Nanobody replacements at the interface with HypA

The target was the hydrogenase maturation factor HypA from Pseudomonadota.

Target sequence: MPPMHELALADEMVALIEAAARQQGFRRARVVRLEVGALACVEPQALQWAFEAASQGTCAEGAELVWLRVAAKGLCPACGQRQGLATLYDACMACGHLPMQVASGTELRVRDLDVE

Starting nanobody: EVQLVESGGGLVQPGGSLRLSCAASGFTSSDYYESWVRQAPGKGLEWIGRISSSGSINYNPSLKSLVTISRDNSKNTLYLQMNSLRAEDTATYYCARHVPFTYGGRFSDIRIYYWGQGTTVTVSS

Structure prediction before any mutation:
Amino acid sequence: MPPMHELALADEMVALIEAAARQQGFRRARVVRLEVGALACVEPQALQWAFEAASQGTCAEGAELVWLRVAAKGLCPACGQRQGLATLYDACMACGHLPMQVASGTELRVRDLDVE
Amino acid sequence: EVQLVESGGGLVQPGGSLRLSCAASGFTSSDYYESWVRQAPGKGLEWIGRISSSGSINYNPSLKSLVTISRDNSKNTLYLQMNSLRAEDTATYYCARHVPFTYGGRFSDIRIYYWGQGTTVTVSS
């Protein structure tokens, strides 16, 4: 059974690229640069396979996915400490407050496309 | 339909000057950036600078004194003037245009990059 979450994401990515092609007039996407946060719930190999499948017959077929990792960072709402996060449940290293405000690391977005 | 075509490359002696052109055609967006980027043999891409559709220009600080970017809107053409050329300026020079694209859902605010094929500059005696 293919992973349904990654299949839905891949379908959205292909729909985005096809919509861009209609608006901008390009024929093919060569490279798709995807920002993926360290805390995003996406398995990279599964999304790769889903994208290859979803893109067949479209202007996105054969496009290279480039994975741009976004580090997970937090801000303590109690004391203002800025720190890296390993999980959504890390405590502030300075004062022990929980939860940290997530400043980055949950992103899942297409940043840019190289087209022709 | 859409096209970026660089021209003006060639062989030039050290200390010489060269003006590169990038003719754009087929684009409909009014909000864009255009950039010059170069790649020396065996090296990675090096950003030279960019100009916005509103005329704002930003340069790579390490190259700012050596280059001038300009644009002729009536010809839809981007220029790169290079002076006092050195052997290390030998590279393939590319122009790029990027435009924003907004899509709904989780994938909003995307940059779409178009690249030219490049023009080669060789600085050699």

All structures and effects on binding described here were predicted by computation, and none was tested experimentally.

1. The first mutant combined S108K, Y113R and Y114M in the binder's CDR3 loop. Originally, S108 grazed target R109, and Y114 rested against target F26 and V115. Y113 lay over target D112 and D114, its backbone hydrogen-bonded to that of target L113 and V115. The combination was computed to be favorable and became the parent, the design on which further replacements were made. R113 kept the backbone pairing and formed a salt bridge with target D114, despite the like charge of target R33 nearby. K108 gained a backbone hydrogen bond to target R109, M114 kept the tyrosine's partners, and binder V2 and R97 bonded to the backbone of target G25 and Q24, respectively. Any of the replacements could have contributed.

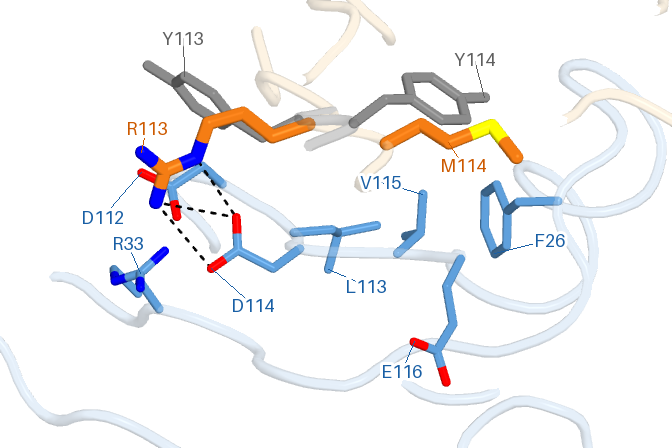
Y113R and Y114M near target F26, D114 and V115, with old side chains gray, new ones orange and target residues blue. Only one of the repeated predictions is pictured each time, with dashes for its possible hydrogen bonds; the description keeps to bonds found in a majority of the models.

2. F107L replaced a binder ring that touched target E12, M13, L16 and V110. This mutant was computed to be strongly unfavorable. Leucine held no steady contact, and binder I110 and R111 lost their contacts with target D112. Hydrophobic character alone seemed insufficient here, perhaps because a broad aromatic ring was needed to reach both the target's helix and its strand.

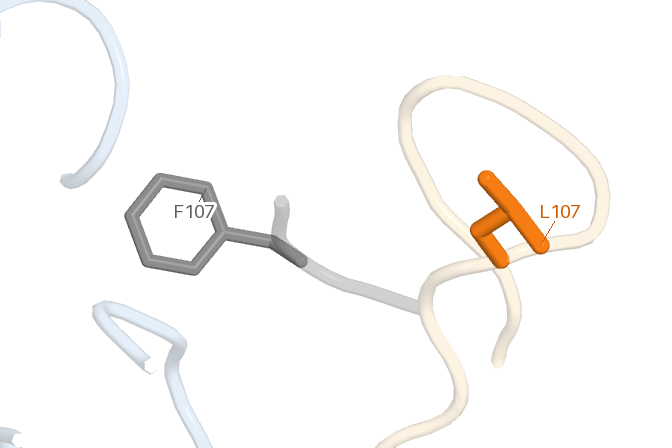
F107L, with the old binder laid onto the new pose.

3. Y103K, R106E and F107R came together. In the parent, Y103 covered target A15, L16 and A19, R106 touched target L9 and formed a salt bridge with target E12, and F107 spanned helix and strand. The computed effect was strongly unfavorable. K103 retained only target L16, while E106 and R107 had no lasting partners. Placing charges on a largely nonpolar surface and an acid near target E12 could each have been costly.

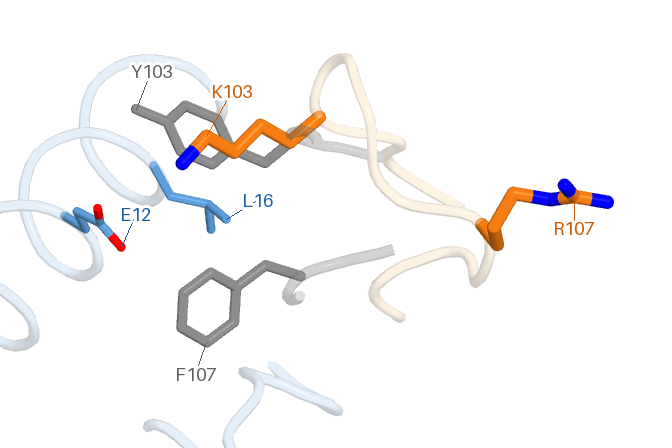
F107R and Y103K near target E12 and L16, with the old binder overlaid on the new pose.

4. R106H, R111H and R113Y replaced binder arginines that formed salt bridges with target E12, D112 and D114, respectively. Together they were computed to be unfavorable. H106 hydrogen-bonded to target E12, and H111 and Y113 preserved the backbone pairing, but the salt bridges were gone. Weaker charge pairing was a plausible cause, although no single position could be blamed.

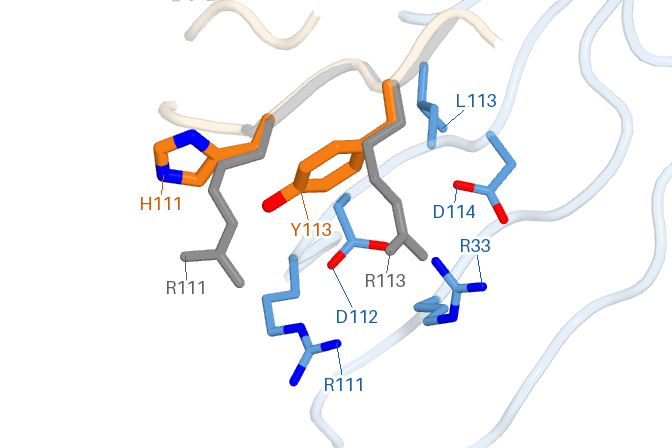
R113Y and R111H beside target R111, D112 and D114.

5. The next mutant carried Y103F, K108T and R113Y. Y103 had lain along the target helix, K108 had made a backbone hydrogen bond to target R109, and R113 had paired with target D114. The result was computed to be unfavorable. F103 kept the tyrosine's contacts, but T108 only brushed target R109 and V110, and the salt bridges to target D112 and D114 disappeared. These losses suggested that the cost arose along the strand.

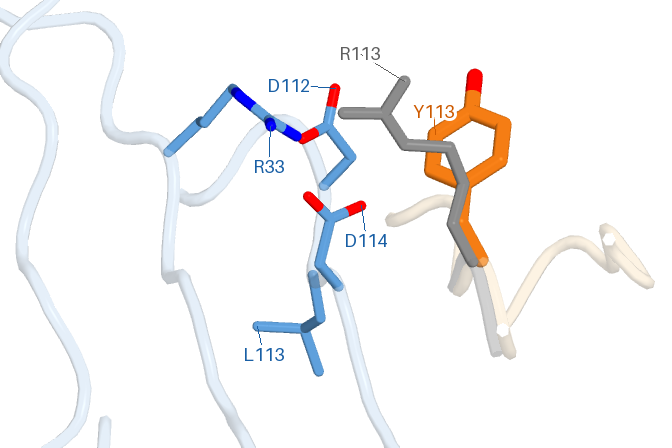
R113Y among target R33, D112, L113 and D114.

6. M114Y restored the starting tyrosine where methionine touched target F26 and V115. On its own, this reversal was computed to be unfavorable. Tyrosine reached the same residues, yet binder V2 and R97 lost their hydrogen bonds to target G25 and Q24. The slimmer, more flexible methionine probably let these neighbors settle against the target, which implied that it had contributed to the first mutant's gain.

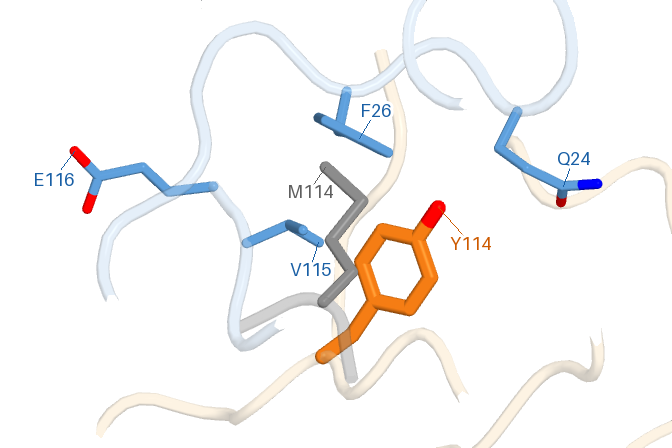
M114Y near target Q24, F26 and V115.

7. D109M replaced a binder aspartate that made a backbone hydrogen bond to target R109. Its computed effect was unfavorable. Methionine merely skimmed target R109 and V110, and binder R97 lost its bonds to target Q24. A side chain can influence a backbone bond, and aspartate may have done so by shaping the loop or complementing the arginine's charge.

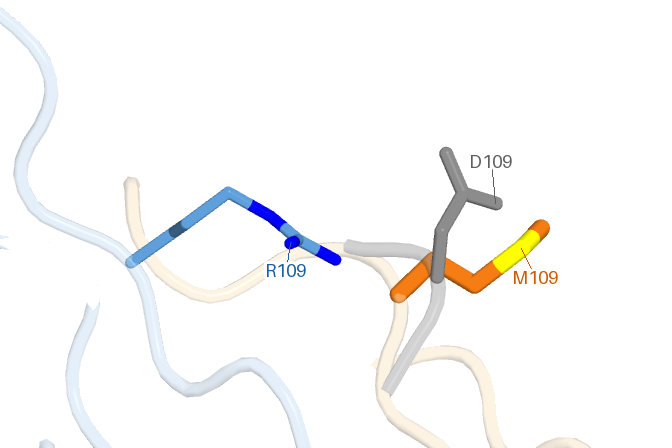
D109M beside target R109.

8. F101N, R106A and I112L were combined. F101 had covered target A19, A20 and Q23, R106 had engaged target L9 and E12, and I112 had touched target F26 and V115. This set was computed to be strongly unfavorable. The binder could not be placed reliably, so no new contacts could be interpreted. Giving up an aromatic contact and a salt bridge together may have left too little grip on the helix.

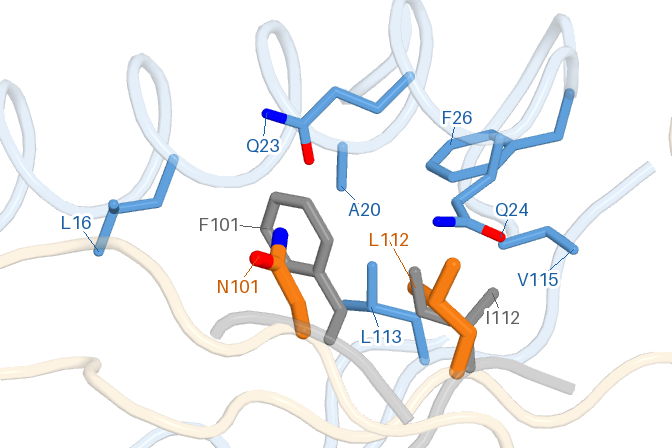
I112L and F101N with target A20, Q23, F26 and V115.

9. R111E reversed a charge on the binder. The old arginine paired its backbone with target R111 and L113 and formed a salt bridge with target D112, but sat close to the positive charge of target R111. The replacement was computed to be favorable, and this mutant became the parent. E111 kept the backbone bonds, binder R113 took over the bridge to target D112, and binder I112 reached target Q24. Relief of repulsion probably outweighed a few contacts lost elsewhere, showing why a salt bridge must be judged alongside the charges around it.

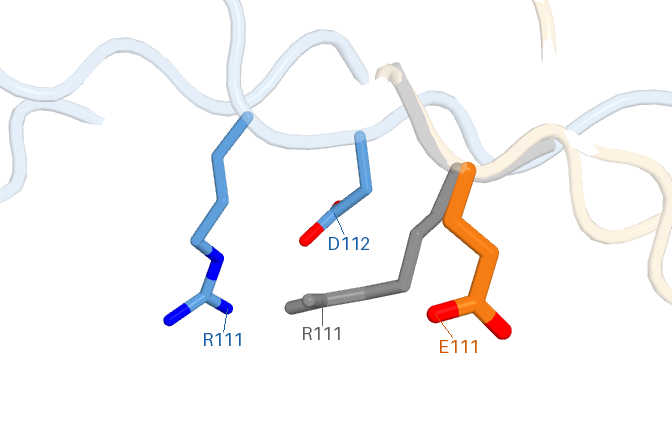
Binder R111E beside target R111 and D112.

10. I112L shifted the branch point of a side chain nestled among target Q24, F26, L113 and V115. The mutant was computed to be unfavorable. Leucine gained target A20 but lost target V115, and neighboring contacts with target Q24 rearranged. Isoleucine branches next to the backbone, a shape that favors extended strands and may have fitted this site better.

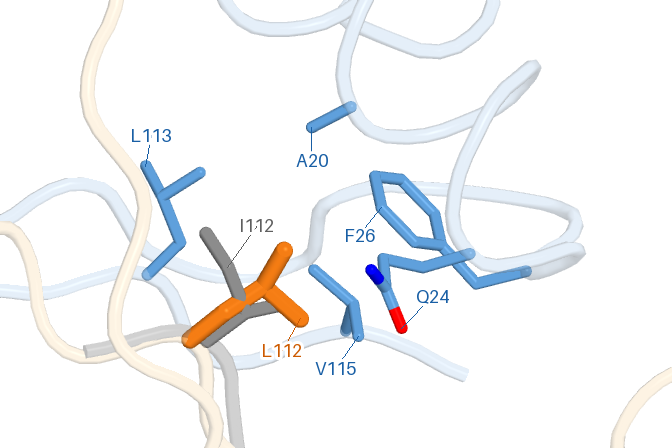
I112L among target A20, Q24, F26, L113 and V115.

11. Y103L, R106S and R113Y were made together. Y103 had covered target A15, L16 and A19, R106 had touched target L9, and R113 had bridged target D112 and D114. A strongly unfavorable effect was computed. No dependable binding arrangement emerged, possibly because the holds on helix and strand were weakened at once.

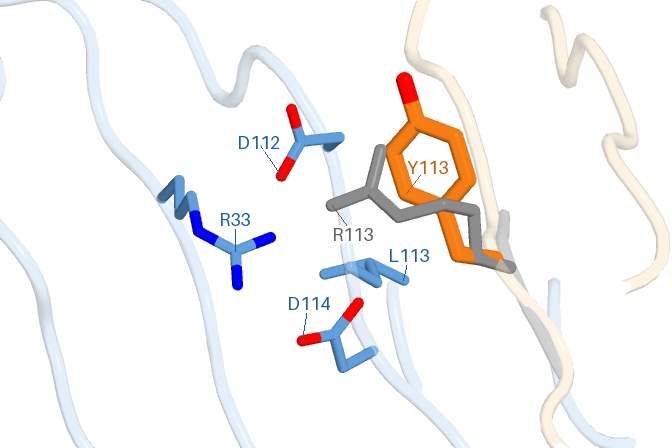
R113Y with target R33, D112 and D114.

12. V99N, F101V and F107V altered a valine touching target Q24, a ring on target A19, A20 and Q23, and a ring on target E12, L16 and V110. The trio was computed to be strongly unfavorable. N99 hardly reached target Q24, V101 lost steady contact, and V107 moved to target A20, while binder Y103 left the helix. The smaller side chains apparently could not hold the loop in place.

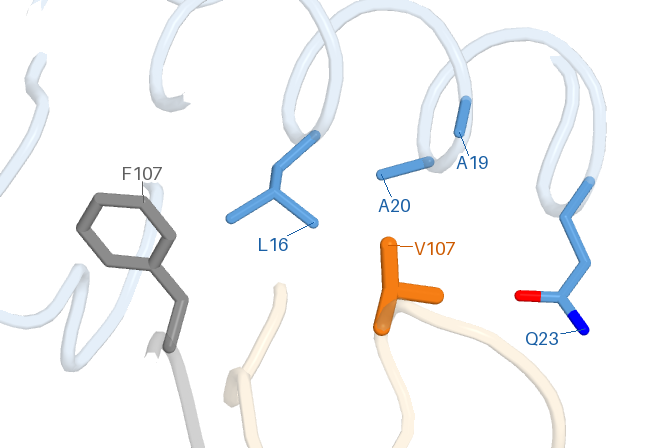
F107V near target L16, A19, A20 and Q23, with the old binder overlaid on the new pose.

13. F107Y added a hydroxyl to the ring lying against target E12, L16 and V110. The change was computed to be neutral, and the parent kept phenylalanine. Tyrosine preserved those contacts and hydrogen-bonded to target E12. The ring seemed to be what mattered, and the new bond may only have repaid the cost of taking polar groups out of water.

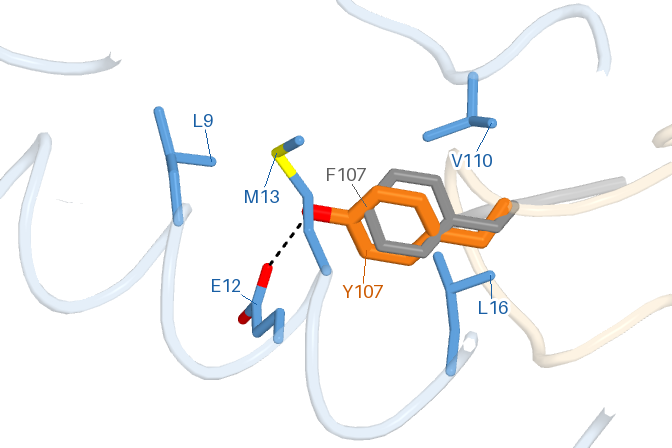
F107Y near target E12, L16 and V110.

14. N58E in CDR2 accompanied P100D and I112V in CDR3. N58 had no persistent target contact, P100 grazed target Q24, and I112 sat among target Q24, F26, L113 and V115. Computed to be favorable, this mutant became the parent with all three replacements. The contacts were essentially unchanged and did not explain the gain. Valine did retain branching next to the backbone, along with the contact to target V115 that leucine had lost.

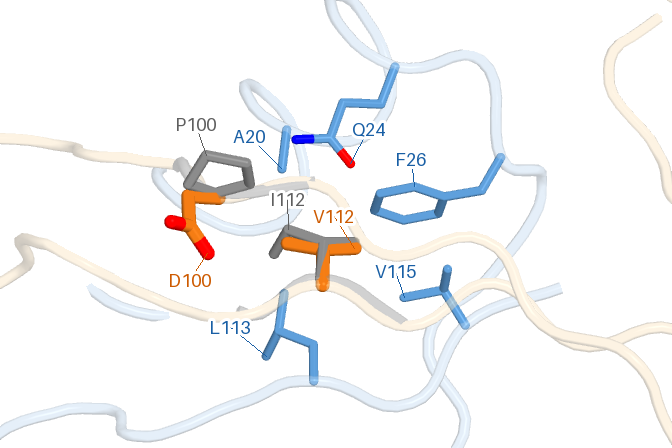
I112V and P100D near target Q24, F26, L113 and V115.

15. Y103M replaced the ring covering target A15, L16 and A19. The effect was computed to be unfavorable. Methionine retained only target L16, and a new contact between binder E1 and target R27 evidently did not compensate. Alanines leave a shallow surface on a helix, which a flat ring probably covered better than a narrow chain.

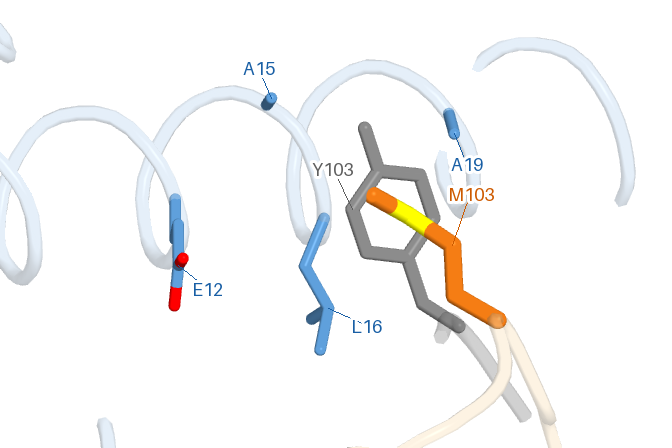
Y103M beside target A15, L16 and A19.

16. R97L replaced the binder arginine that hydrogen-bonded to the backbone of target Q24. This single replacement was computed to be strongly unfavorable. Leucine found no stable partner, and binder V112 lost contact with target L113. Arginine's long, hydrogen-donating side chain may have anchored the end of the target helix, which leucine's could not do.

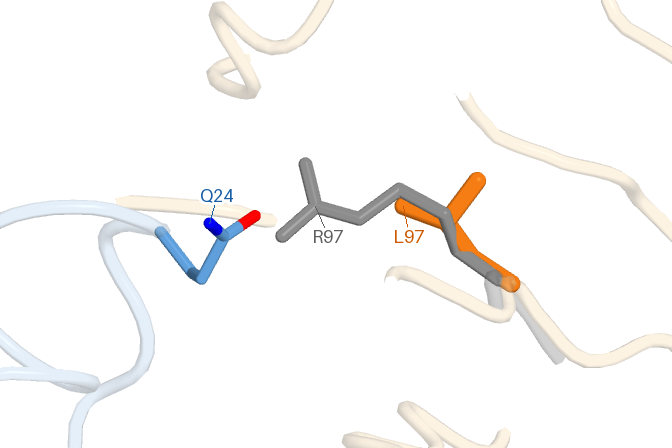
R97L beside target Q24.

17. Y103L, R113F and M114Y changed the ring on the target helix, the arginine bridging target D112 and D114, and the methionine against target F26 and V115. Their joint effect was computed to be strongly unfavorable. The modeled placement was too uncertain to assign contacts. Earlier mutants suggested costs at binder positions 103 and 114, and phenylalanine could not have supplied the salt bridges.

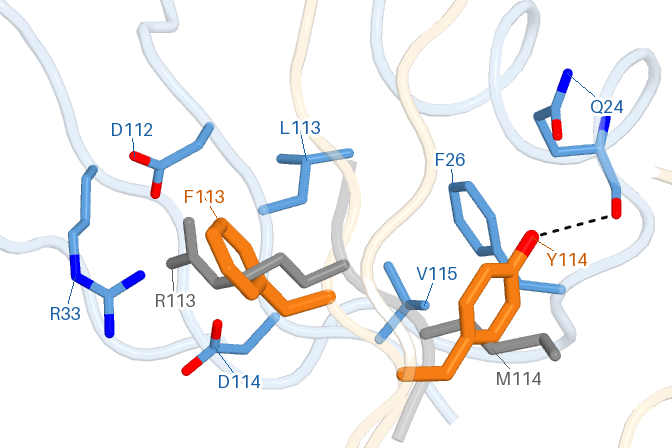
R113F and M114Y with target F26, D112, D114 and V115.

18. E111Y replaced the glutamate whose backbone paired with target R111 and L113. The computed outcome was unfavorable. Tyrosine kept that pairing and touched target D112, and nearby binder residues added contacts, but K108 lost its backbone bond to target R109. A negative charge near the target's arginines may have been worth more than the extra packing.

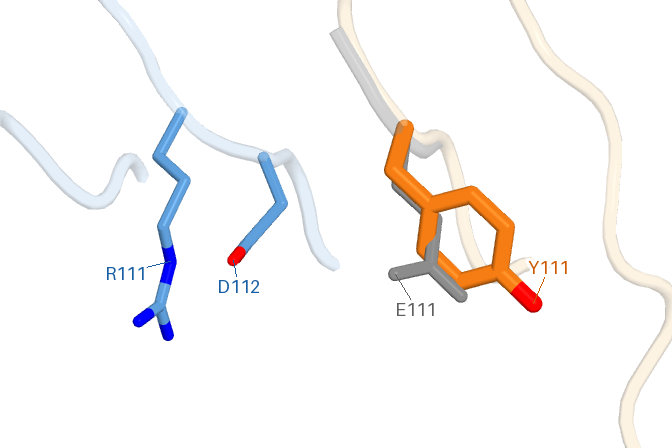
E111Y beside target R111 and D112.

The best design was mutant 14, which carried N58E, P100D, S108K, R111E, I112V, Y113R and Y114M. Its binding was computed to be far more favorable than that of the starting nanobody.

Final nanobody: EVQLVESGGGLVQPGGSLRLSCAASGFTSSDYYESWVRQAPGKGLEWIGRISSSGSIEYNPSLKSLVTISRDNSKNTLYLQMNSLRAEDTATYYCARHVDFTYGGRFKDIEVRMWGQGTTVTVSS

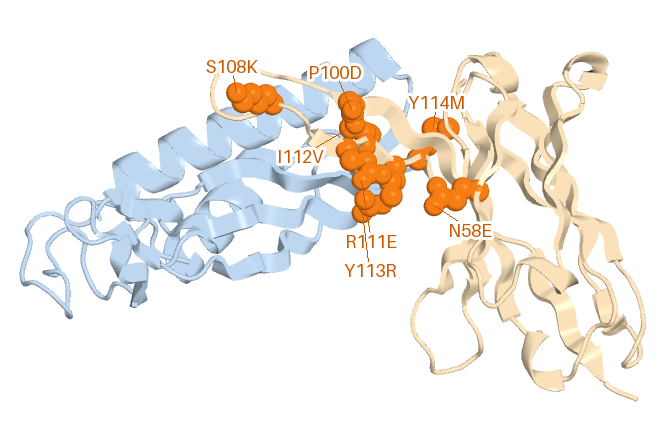
The final complex, with the target pale blue, the binder pale orange and side chains that differ from the start as orange spheres.

The predictions favored a binder whose CDR3 gripped both a helix and a strand of HypA. Along the helix, they favored aromatic rings at binder positions 103 and 107, with phenylalanine and tyrosine about equal at 107. Binder F101 and R106 also lay on this face, though they were replaced only in combinations. At the helix's end, the predictions strongly favored keeping binder R97, bonded to the backbone of target Q24.

Along the strand, the favored binder paired its backbone with the target's through positions 111 and 113. It had aspartate at 109, glutamate at 111 near target R111, valine or isoleucine at 112, arginine at 113 facing target D112 and D114, and methionine at 114 against target F26 and V115. The predictions argued against nonaromatic residues at binder positions 103 and 107, leucine at 97 or 112, methionine at 109, arginine or tyrosine at 111, and tyrosine at 114.